Shaping a nanobody against a molybdopterin synthase sulfur carrier

The target is the molybdopterin synthase sulfur carrier subunit from Opitutae, a small protein that supplies sulfur for making the molybdenum cofactor. The sequence used may be one domain of it.

Target sequence: MQITFRYTSQLATAAGAAEEMVEVENGSSLVDLLRDLAAKHDTDFSKFVVDKDGNVAPTLVVAVNGSQVSFEELVSLDKDSEVMLITPMSGG

Starting nanobody: QVQLQESGGGLVQPGGSLRLSCAASGSIFDIEKRGWYRQPPGKQREWVATIMNGLMRDYADSVKGRFAISRDNAKNTVYLQMNDLKPEDTAVYYCNAEGEGGDSWGQGTQVTVSS

Here is the predicted structure of the unmutated complex.
């Protein structure tokens, strides 16, 4: 299935694009996808997505198909989805 | 160190298919991502496809829908299934592995698409 990652502000600059389409397995864990995404990019990007232990960065806001998600429970994707990554620190 | 060996190249007619293999040996546990690159005659090496440890896959626009990257962890081997081949796909194909120990490259396998 295809996932479209959409980036704002600092992430878009670091990725060199406002969006990125990738192919993933049905039922993929959102956390695992974010780890793969971070490993695919350089440190200027990955520092906003994961911490040093590979956990989702606490300042990252993630929306799947327009709905914000929480990482307190497992989030899995089973269809083509848009995943927006938002770094809310740019106003500060 | 990681050693990579490509195989599966050859001569094929337009519209045909080939499956490339890239077997890895050595310090394979440090690998974070694997991929395929190609060098067309007289041109620079260009990226084709990448597969991450979590199985996220990405492709160059020119091969999307025609090529599929996959891996078999039991054999430490990455594959590139190439379908609907075109003369423009003619190149030496190199596999690559990136990780904590740096980048490793195979010696390449020739793919020729000609009528």
């Amino acid at each position: 299935m295809q996932i479209t990652f959409r980036y704002t502000s600092q992430l878009a600059t670091a990725a060199g694009a406002a969006e990125e389409m990738v192919e993933v397995e049905n039922g993929s864990s959102l956390v695992d996808l974010l780890r793969d995404l971070a490993a695919k990019h350089d440190t200027d990007f990955s520092k906003f997505v994961v911490d040093k232990d590979g956990n989702v960065a606490p300042t990252l806001v993630v929306a799947v198909n327009g709905s914000q998600v929480s990482f307190e429970e497992l989030v899995s994707l089973d269809k083509d989805s848009e995943v927006m990554l938002i770094t809310p620190m740019s106003g500060g | 160190q990681v050693q990579l060996q490509e195989s599966g190249g050859g001569l094929v007619q337009p519209g045909g298919s080939l499956r490339l293999s890239c077997a890895a040996s050595g310090s394979i546990f440090d690998i974070e991502k694997r991929g395929w690159y190609r060098q067309p005659p007289g041109k620079q090496r260009e990226w084709v496809a990448t597969i991450m440890n979590g199985l996220m896959r990405d492709y160059a626009d020119s091969v999307k829908g025609r090529f599929a990257i996959s891996r078999d962890n039991a054999k430490n081997t990455v594959y590139l299934q190439m379908n609907d081949l075109k003369p423009e796909d003619t190149a030496v194909y190199y596999c690559n592995a990136e990780g904590e120990g740096g980048d490793s490259w195979g010696q390449g396998t020739q793919v020729t698409v000609s009528s």

Numbering runs sequentially along each chain and follows no antibody scheme. The target's site comprises a strand from Val22 to Val24, the loop residue Glu25, and a helix from Asp32 to Lys40. Every structure and every effect on binding described here is a computer prediction, not a measurement.

The starting nanobody meets this site mainly through CDR2. Its Met52 rests on the helix, the backbone of residues 54 to 56 hydrogen bonds to target Asp36, and Met56 reaches hydrophobic side chains between helix and strand. Binder Arg57 and Tyr59 engage the strand, while Asp58 pairs with target Lys40. Each mutant is built from, and compared with, the current lead, initially this starting nanobody.

What does Met52Tyr/Gly54Tyr/Gly99Ser do? Predicted binding is essentially unchanged, so the lead stays. Tyr52 covers target Asp36, Ala39 and Lys40, as methionine did. Tyr54 keeps its backbone hydrogen bond and adds packing against target Asp32, Arg35 and Asp36, while Ser99 in CDR3 makes no lasting contact. Covering more of the helix brings no net gain here.

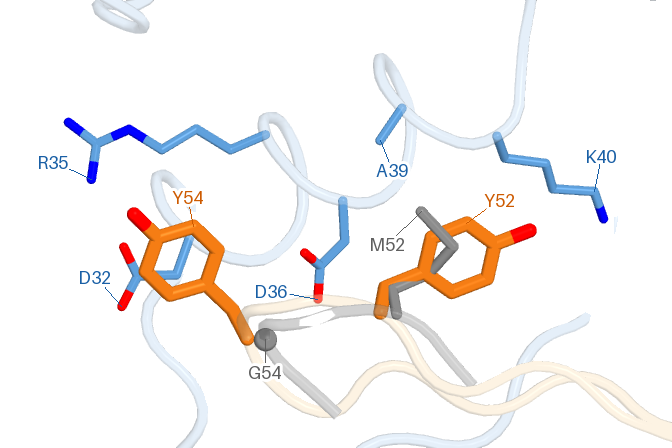
Met52Tyr and Gly54Tyr beside target Asp32, Arg35, Asp36, Ala39 and Lys40, with old side chains gray, new ones orange and target residues blue. The close-ups each come from a single predicted structure, whose polar contacts are dashed; the text goes by what most predictions agree on, which may be fewer bonds.

How does Lys33Arg/Leu55Tyr/Asp58Tyr fare? The modelled interface deteriorates sharply, and no reliable placement of the nanobody emerges. In the lead, binder Lys33 in CDR1 hydrogen bonds to the backbone of target Lys40, and Asp58 forms a salt bridge with its side chain. Tyrosine cannot supply that charge, and two new rings may crowd CDR2, but the three effects cannot be separated.

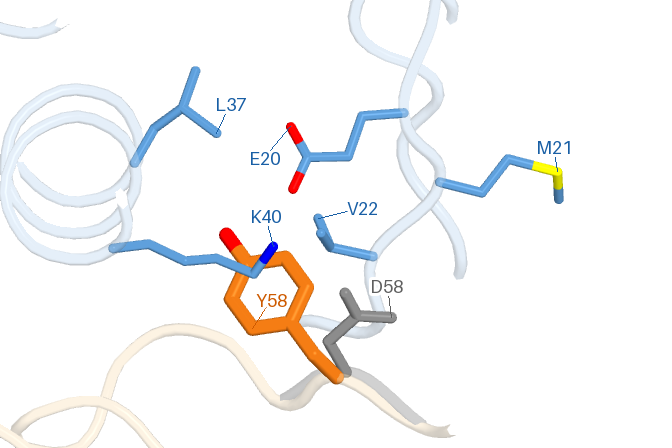
Asp58Tyr, laid onto the earlier design's pose, near target Glu20, Met21, Val22, Leu37 and Lys40.

What about Asp30Glu/Met52Tyr/Gly54Tyr? Predicted binding stays about level, and the mutant is set aside. Position 30 in CDR1 has no steady contact with either acid. The tyrosines sit on the helix as before, while binder Met56 gains target Lys40 but loses Phe5 and Leu33, so gains and losses may cancel.

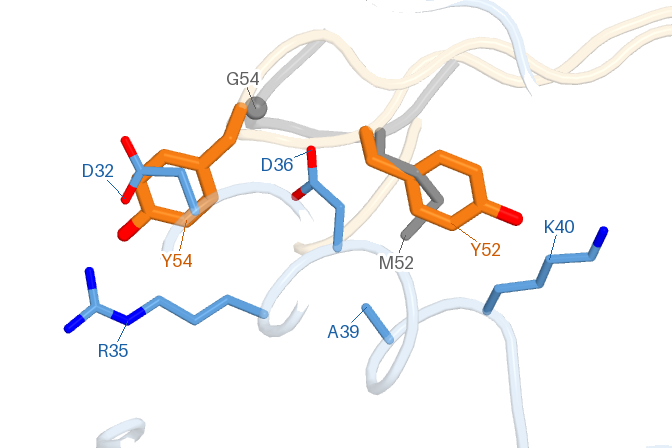
Met52Tyr and Gly54Tyr with target Asp32, Arg35, Asp36, Ala39 and Lys40.

And Met52Tyr/Gly54Tyr/Leu55Gly? The modelled interface improves, and this becomes the current lead. The tyrosines repeat their packing, binder Asn53 again gains a backbone hydrogen bond to target Asp36, and Gly55 keeps the one leucine made. Since the same tyrosines gave no gain twice before, the comparison points to Gly55, at least in their company. The contacts do not show why, though glycine may let the loop turn around Asp36 with less strain.

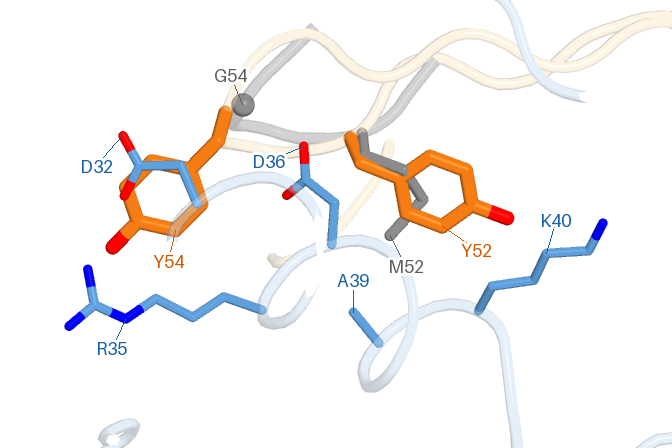
The Met52Tyr and Gly54Tyr side chains against target Asp32, Arg35, Asp36, Ala39 and Lys40.

What follows from Arg57Gly/Asp58Ile/Tyr59Asp? It is predicted to impair binding severely, leaving no dependable pose. The lead's Arg57 pairs backbone to backbone with target Glu23 and forms a salt bridge with Glu25, while Tyr59 packs against and hydrogen bonds to Glu23. The mutant removes both side chains, gives up the Asp58 salt bridge, and puts an acid near an already acidic strand, where repulsion is plausible.

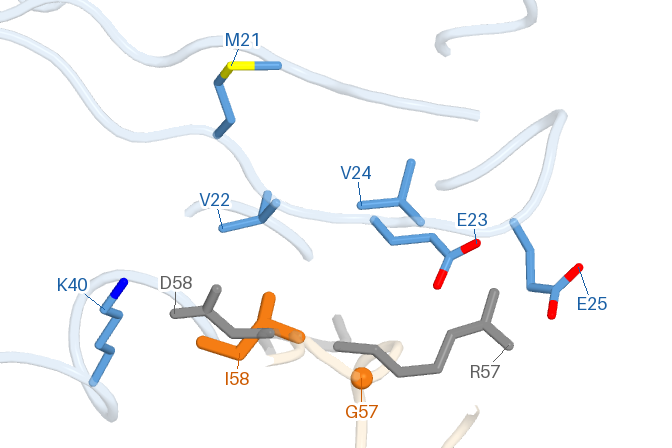
Arg57Gly and Asp58Ile, laid onto the earlier design's pose, beside target Met21 to Glu25 and Lys40.

Where does Tyr52Arg/Arg57Asn/Tyr59Gly land? It is expected to be a weaker binder. Arg52 still touches target Asp36 and Lys40 but misses Ala39. Asn57 preserves the backbone pairing with target Glu23, and binder Arg71 takes over the salt bridge to Glu25. Gly59, however, loses its hold on the target, and binder Met56 and Asp58 lose Lys40. Thinner packing on both helix and strand probably accounts for the decline.

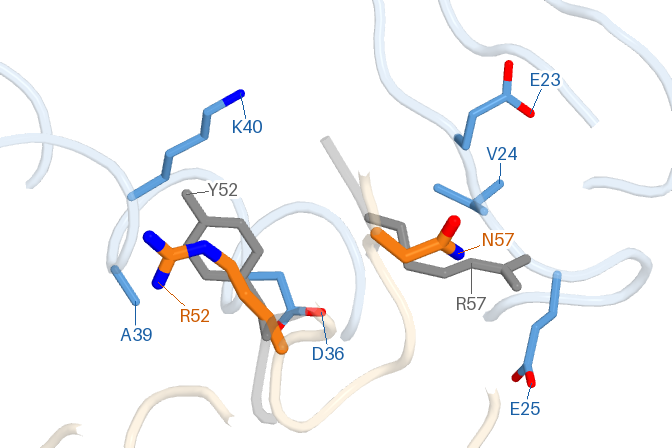
Arg57Asn and Tyr52Arg with target Glu23, Val24, Glu25, Asp36, Ala39 and Lys40.

How does the calculation treat Tyr52Asn/Met56Leu/Asp58Asn? It strongly disfavors the mutant and finds no convincing pose. The lead's Met56 fits among target Val22, Asp36, Leu37 and Lys40. Leucine is also hydrophobic, but branched and less adaptable, so it may fit poorly. The ring at 52 and the charge at 58 disappear too, so no single cause is established.

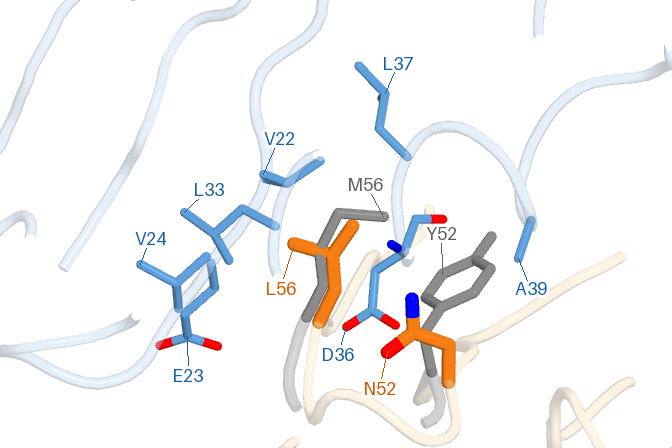
Met56Leu and Tyr52Asn, laid onto the earlier design's pose, near target Val22 to Val24, Leu33, Asp36, Leu37 and Ala39.

What happens with Tyr52Ser/Tyr59Trp? Predicted binding is greatly reduced, and the arrangement of the two proteins becomes uncertain. Serine is probably too short to cover target Asp36, Ala39 and Lys40 as Tyr52 does. Tryptophan keeps a ring at 59 but lacks the hydroxyl available for bonding to target Glu23.

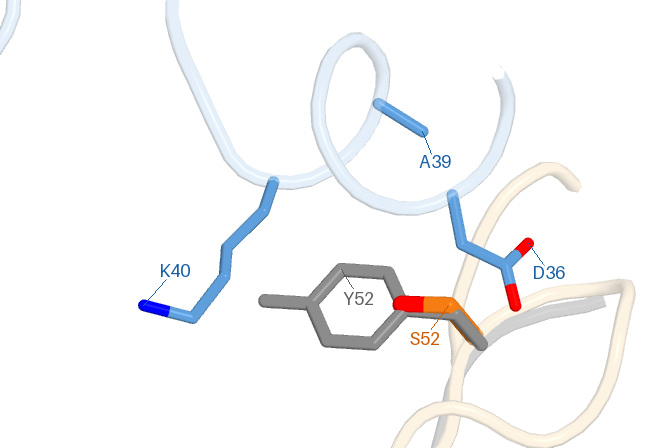
Tyr52Ser beside target Asp36, Ala39 and Lys40.

What is the effect of Ile31Leu/Asp58Thr? It is predicted to improve binding, and both substitutions enter the current lead. Residue 31 in CDR1 has no steady contact before or after. Thr58 trades the salt bridge with target Lys40 for packing against Val22 and Lys40, making it the likelier contributor, though it is not tested alone. An exposed salt bridge often yields little because water competes for both charges, whereas threonine suits a strand and offers a methyl group for packing.

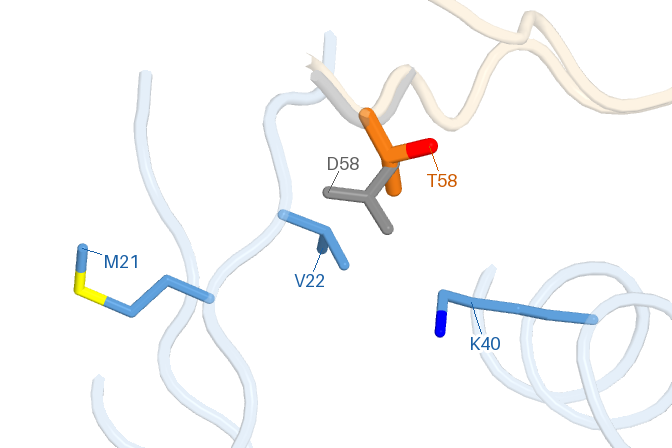
Asp58Thr next to target Met21, Val22 and Lys40.

How about Met56Phe/Arg57Lys/Tyr59His? The modelled interface deteriorates greatly, although a pose persists. Phe56 reaches target Phe5 and Val24 but leaves Lys40. Lys57 keeps the backbone pairing with target Glu23 while ceding Glu25 to binder Arg71, and His59 only grazes Glu23. Binder Thr58 also loses its packing. One reading is that the rigid ring displaces its neighbors, though the other two substitutions could matter as much, however conservative they look.

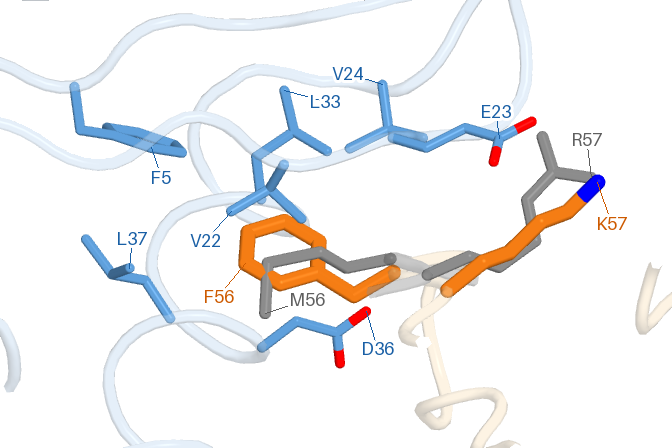
Met56Phe and Arg57Lys among target Phe5, Val22 to Val24, Leu33, Asp36 and Leu37.

What comes of Glu32Trp/Tyr59Trp? The calculation disfavors it. Binder Trp32 in CDR1 packs against target Ala39, which the glutamate only brushed. Trp59 still lies on target Glu23 but loses the hydrogen bond, a plausible cost. The decline is milder than with Tyr52Ser/Tyr59Trp, hinting that Ser52 added to that loss, although the backgrounds differ.

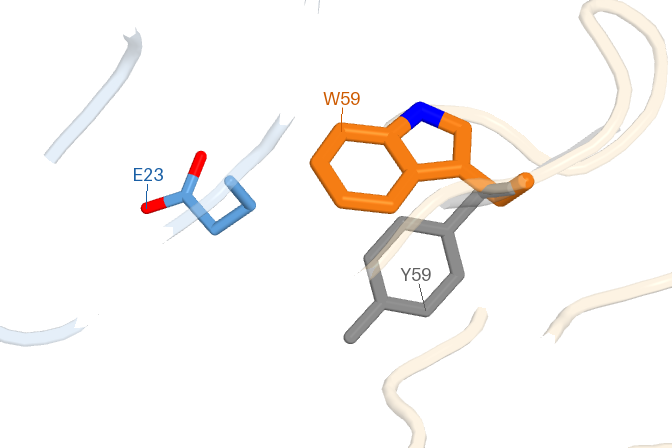
Tyr59Trp beside target Glu23.

What does Glu32Lys/Gly101Tyr/Gly102Ser change? Predicted binding is about the same, and the lead is retained. Binder Lys32 loses the faint contact with target Ala39, and the two CDR3 positions remain unengaged. Binder Arg57 loses its packing and salt bridge with target Glu25 at no evident cost, suggesting that this charge pair is not decisive by itself.

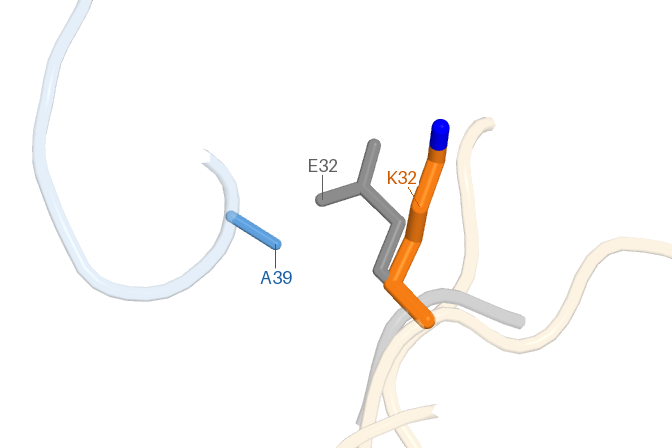
Glu32Lys with target Ala39.

How is Tyr54His/Met56Tyr/Thr58Gln received? It is expected to be a much weaker binder, with no trustworthy pose. Histidine offers less surface than Tyr54 lays over target Asp32, Arg35 and Asp36. Tyr56 would bring a bulky ring and a polar hydroxyl toward target Leu33 and Leu37, and glutamine may not reproduce the compact packing of Thr58. Any of these could contribute.

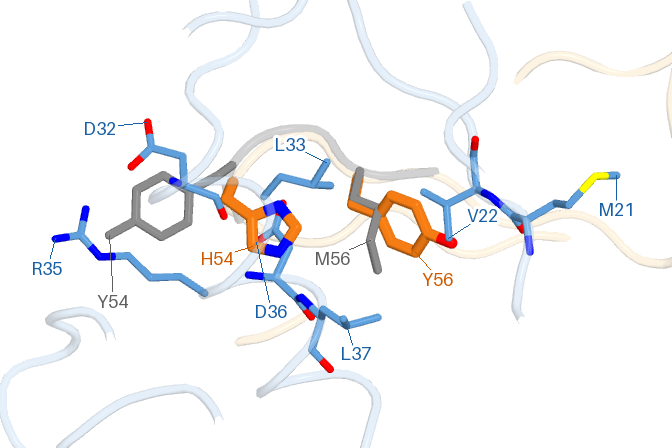
Met56Tyr and Tyr54His, laid onto the earlier design's pose, near target Met21, Val22, Asp32, Leu33 and Arg35 to Leu37.

And what of Gly55Val/Arg57Tyr/Thr58Val? Predicted binding is sharply reduced. Val55 adds packing against target Val24, Ser28, Asp32 and Leu33, plus a backbone hydrogen bond with Glu25. Tyr57 keeps the backbone pairing with target Glu23 but cannot form a salt bridge, Val58 loses Lys40, and binder Tyr59 loses its hydrogen bond to Glu23. The new contacts at 55 may come at the price of shifting the loop from a better position.

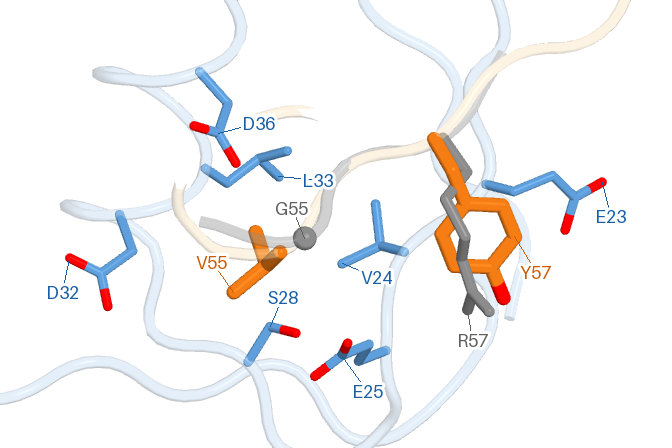
Gly55Val and Arg57Tyr beside target Glu23 to Glu25, Ser28, Asp32, Leu33 and Asp36.

What does Tyr52Asn/Tyr59Glu give? The calculation disfavors it heavily and cannot settle on a pose. The two tyrosines flank the lead's interface, one on the helix and the other on the strand. Asparagine probably covers too little of the helix, and Glu59 would face the like charge of target Glu23.

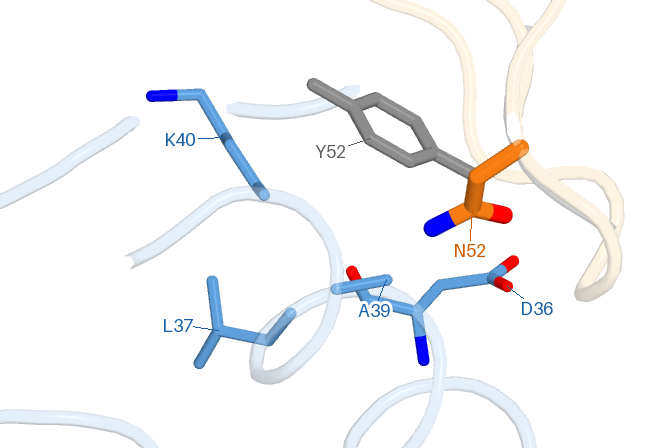
Tyr52Asn, laid onto the earlier design's pose, near target Asp36, Leu37, Ala39 and Lys40.

How does Tyr52His/Tyr54Leu/Arg57Leu compare? The modelled interface deteriorates badly, and no credible pose remains. Both tyrosines on the helix give way to smaller side chains, and leucine replaces a positive charge beside target Glu23 and Glu25. Less coverage and a poorer match to the acidic strand are reasonable suspects.

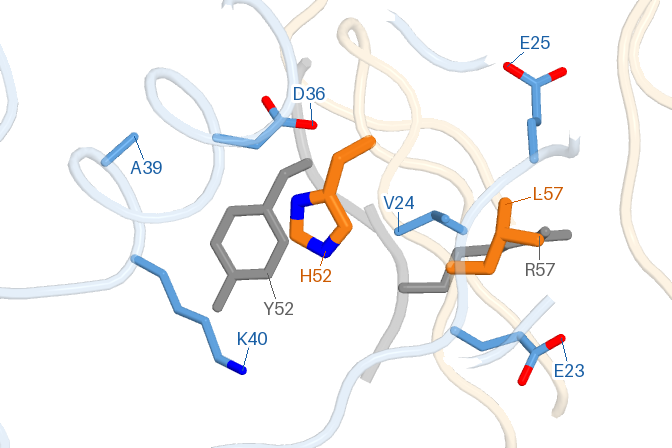
Arg57Leu and Tyr52His with target Glu23 to Glu25, Asp36, Ala39 and Lys40.

What results from Met56Gly/Arg57Val? It is predicted to impair binding greatly, and the nanobody cannot be placed with confidence. Glycine removes the side chain that fills the space among target Val22, Leu33 and Leu37. Valine could in principle keep the backbone pairing at 57, but offers no charge to the strand's glutamates.

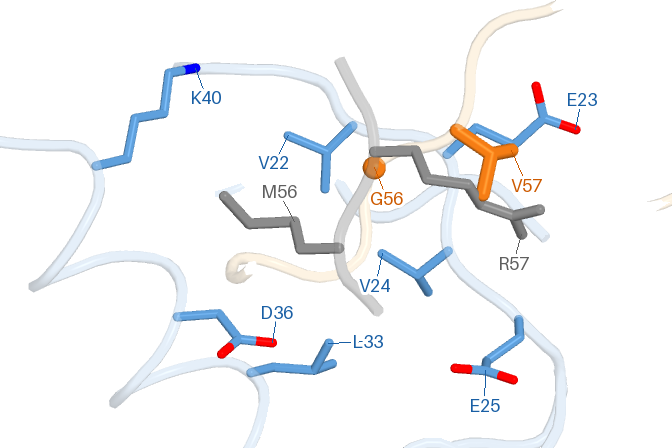
Met56Gly and Arg57Val near target Val22 to Glu25, Leu33, Asp36 and Lys40.

Where does Gly55His/Met56Val/Arg57Phe stand? It is expected to be a far weaker binder, again without a secure pose. Histidine may constrain the turn around target Asp36, valine lacks methionine's reach, and phenylalanine removes the charge near target Glu25. Their individual shares are unknown.

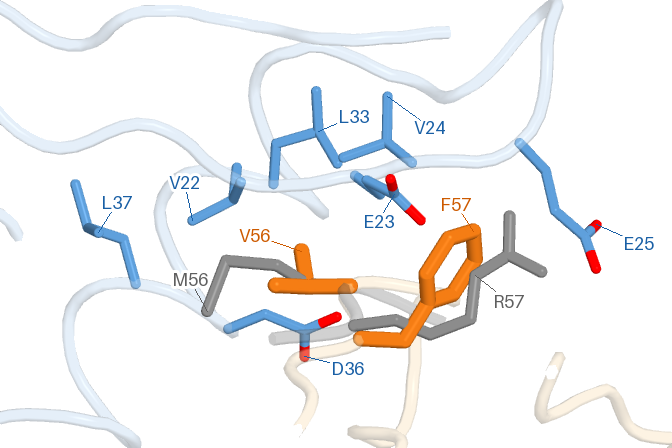
Met56Val and Arg57Phe beside target Val22 to Glu25, Leu33, Asp36 and Leu37.

What does Glu32Lys/Asn53Lys/Glu100Asp do? Predicted binding is improved, and the mutant becomes the current lead. Lys53 keeps the backbone hydrogen bond to target Asp36, while binder Lys32 and Asp100 make no steady contact. Binder Arg57 stops packing against target Glu25 but has salt bridges to both Glu23 and Glu25. The substituted residues' contacts do not explain the gain. Extra positive charge may suit this acidic site, although Glu32Lys brought no gain in its earlier combination.

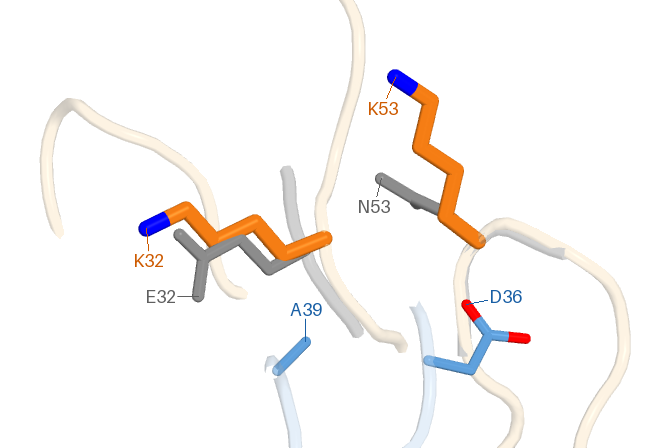
Asn53Lys and Glu32Lys with target Asp36 and Ala39.

This mutant is the best design overall, with a confidently modelled interface and predicted binding far better than the start. It carries Ile31Leu/Glu32Lys/Met52Tyr/Asn53Lys/Gly54Tyr/Leu55Gly/Asp58Thr/Glu100Asp.

Final nanobody: QVQLQESGGGLVQPGGSLRLSCAASGSIFDLKKRGWYRQPPGKQREWVATIYKYGMRTYADSVKGRFAISRDNAKNTVYLQMNDLKPEDTAVYYCNAEGDGGDSWGQGTQVTVSS

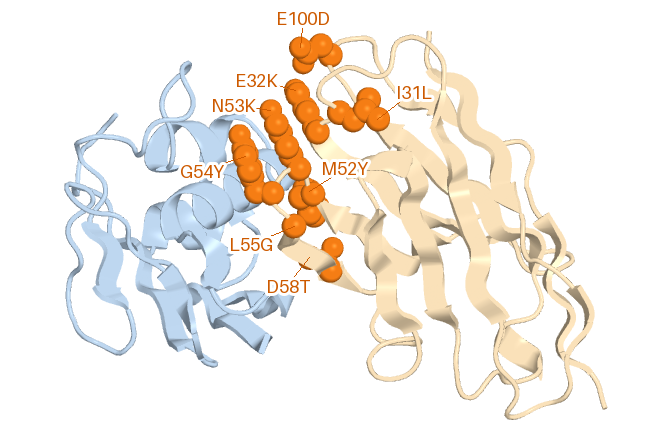
The whole final complex, with the target pale blue, the binder pale orange and side chains that differ from the start as orange spheres.

What, then, does this target want from a binder? The predictions favor an interface carried by CDR2 residues 52 to 59. On the helix, they favor tyrosines at 52 and 54 together with glycine at 55, in a loop whose backbone from 53 to 56 hydrogen bonds to target Asp36. Lysine at 53 is compatible with that arrangement. Between helix and strand, they favor a long, flexible methionine at 56 and a compact threonine at 58. Along the strand, they favor arginine at 57, its backbone paired with target Glu23, and tyrosine at 59 for both packing and hydrogen bonding.

The predictions argue against small polar residues at 52, added bulk at 55, rings or shorter side chains at 56, replacing Arg57, and acids or other substitutes for Tyr59. These warnings come from combined substitutions, so they are firmer for the segment than for any one position. The CDR1 and CDR3 positions tried offer little direct contact, and added contacts are no guarantee of better predicted binding when the rest of CDR2 loses its fit.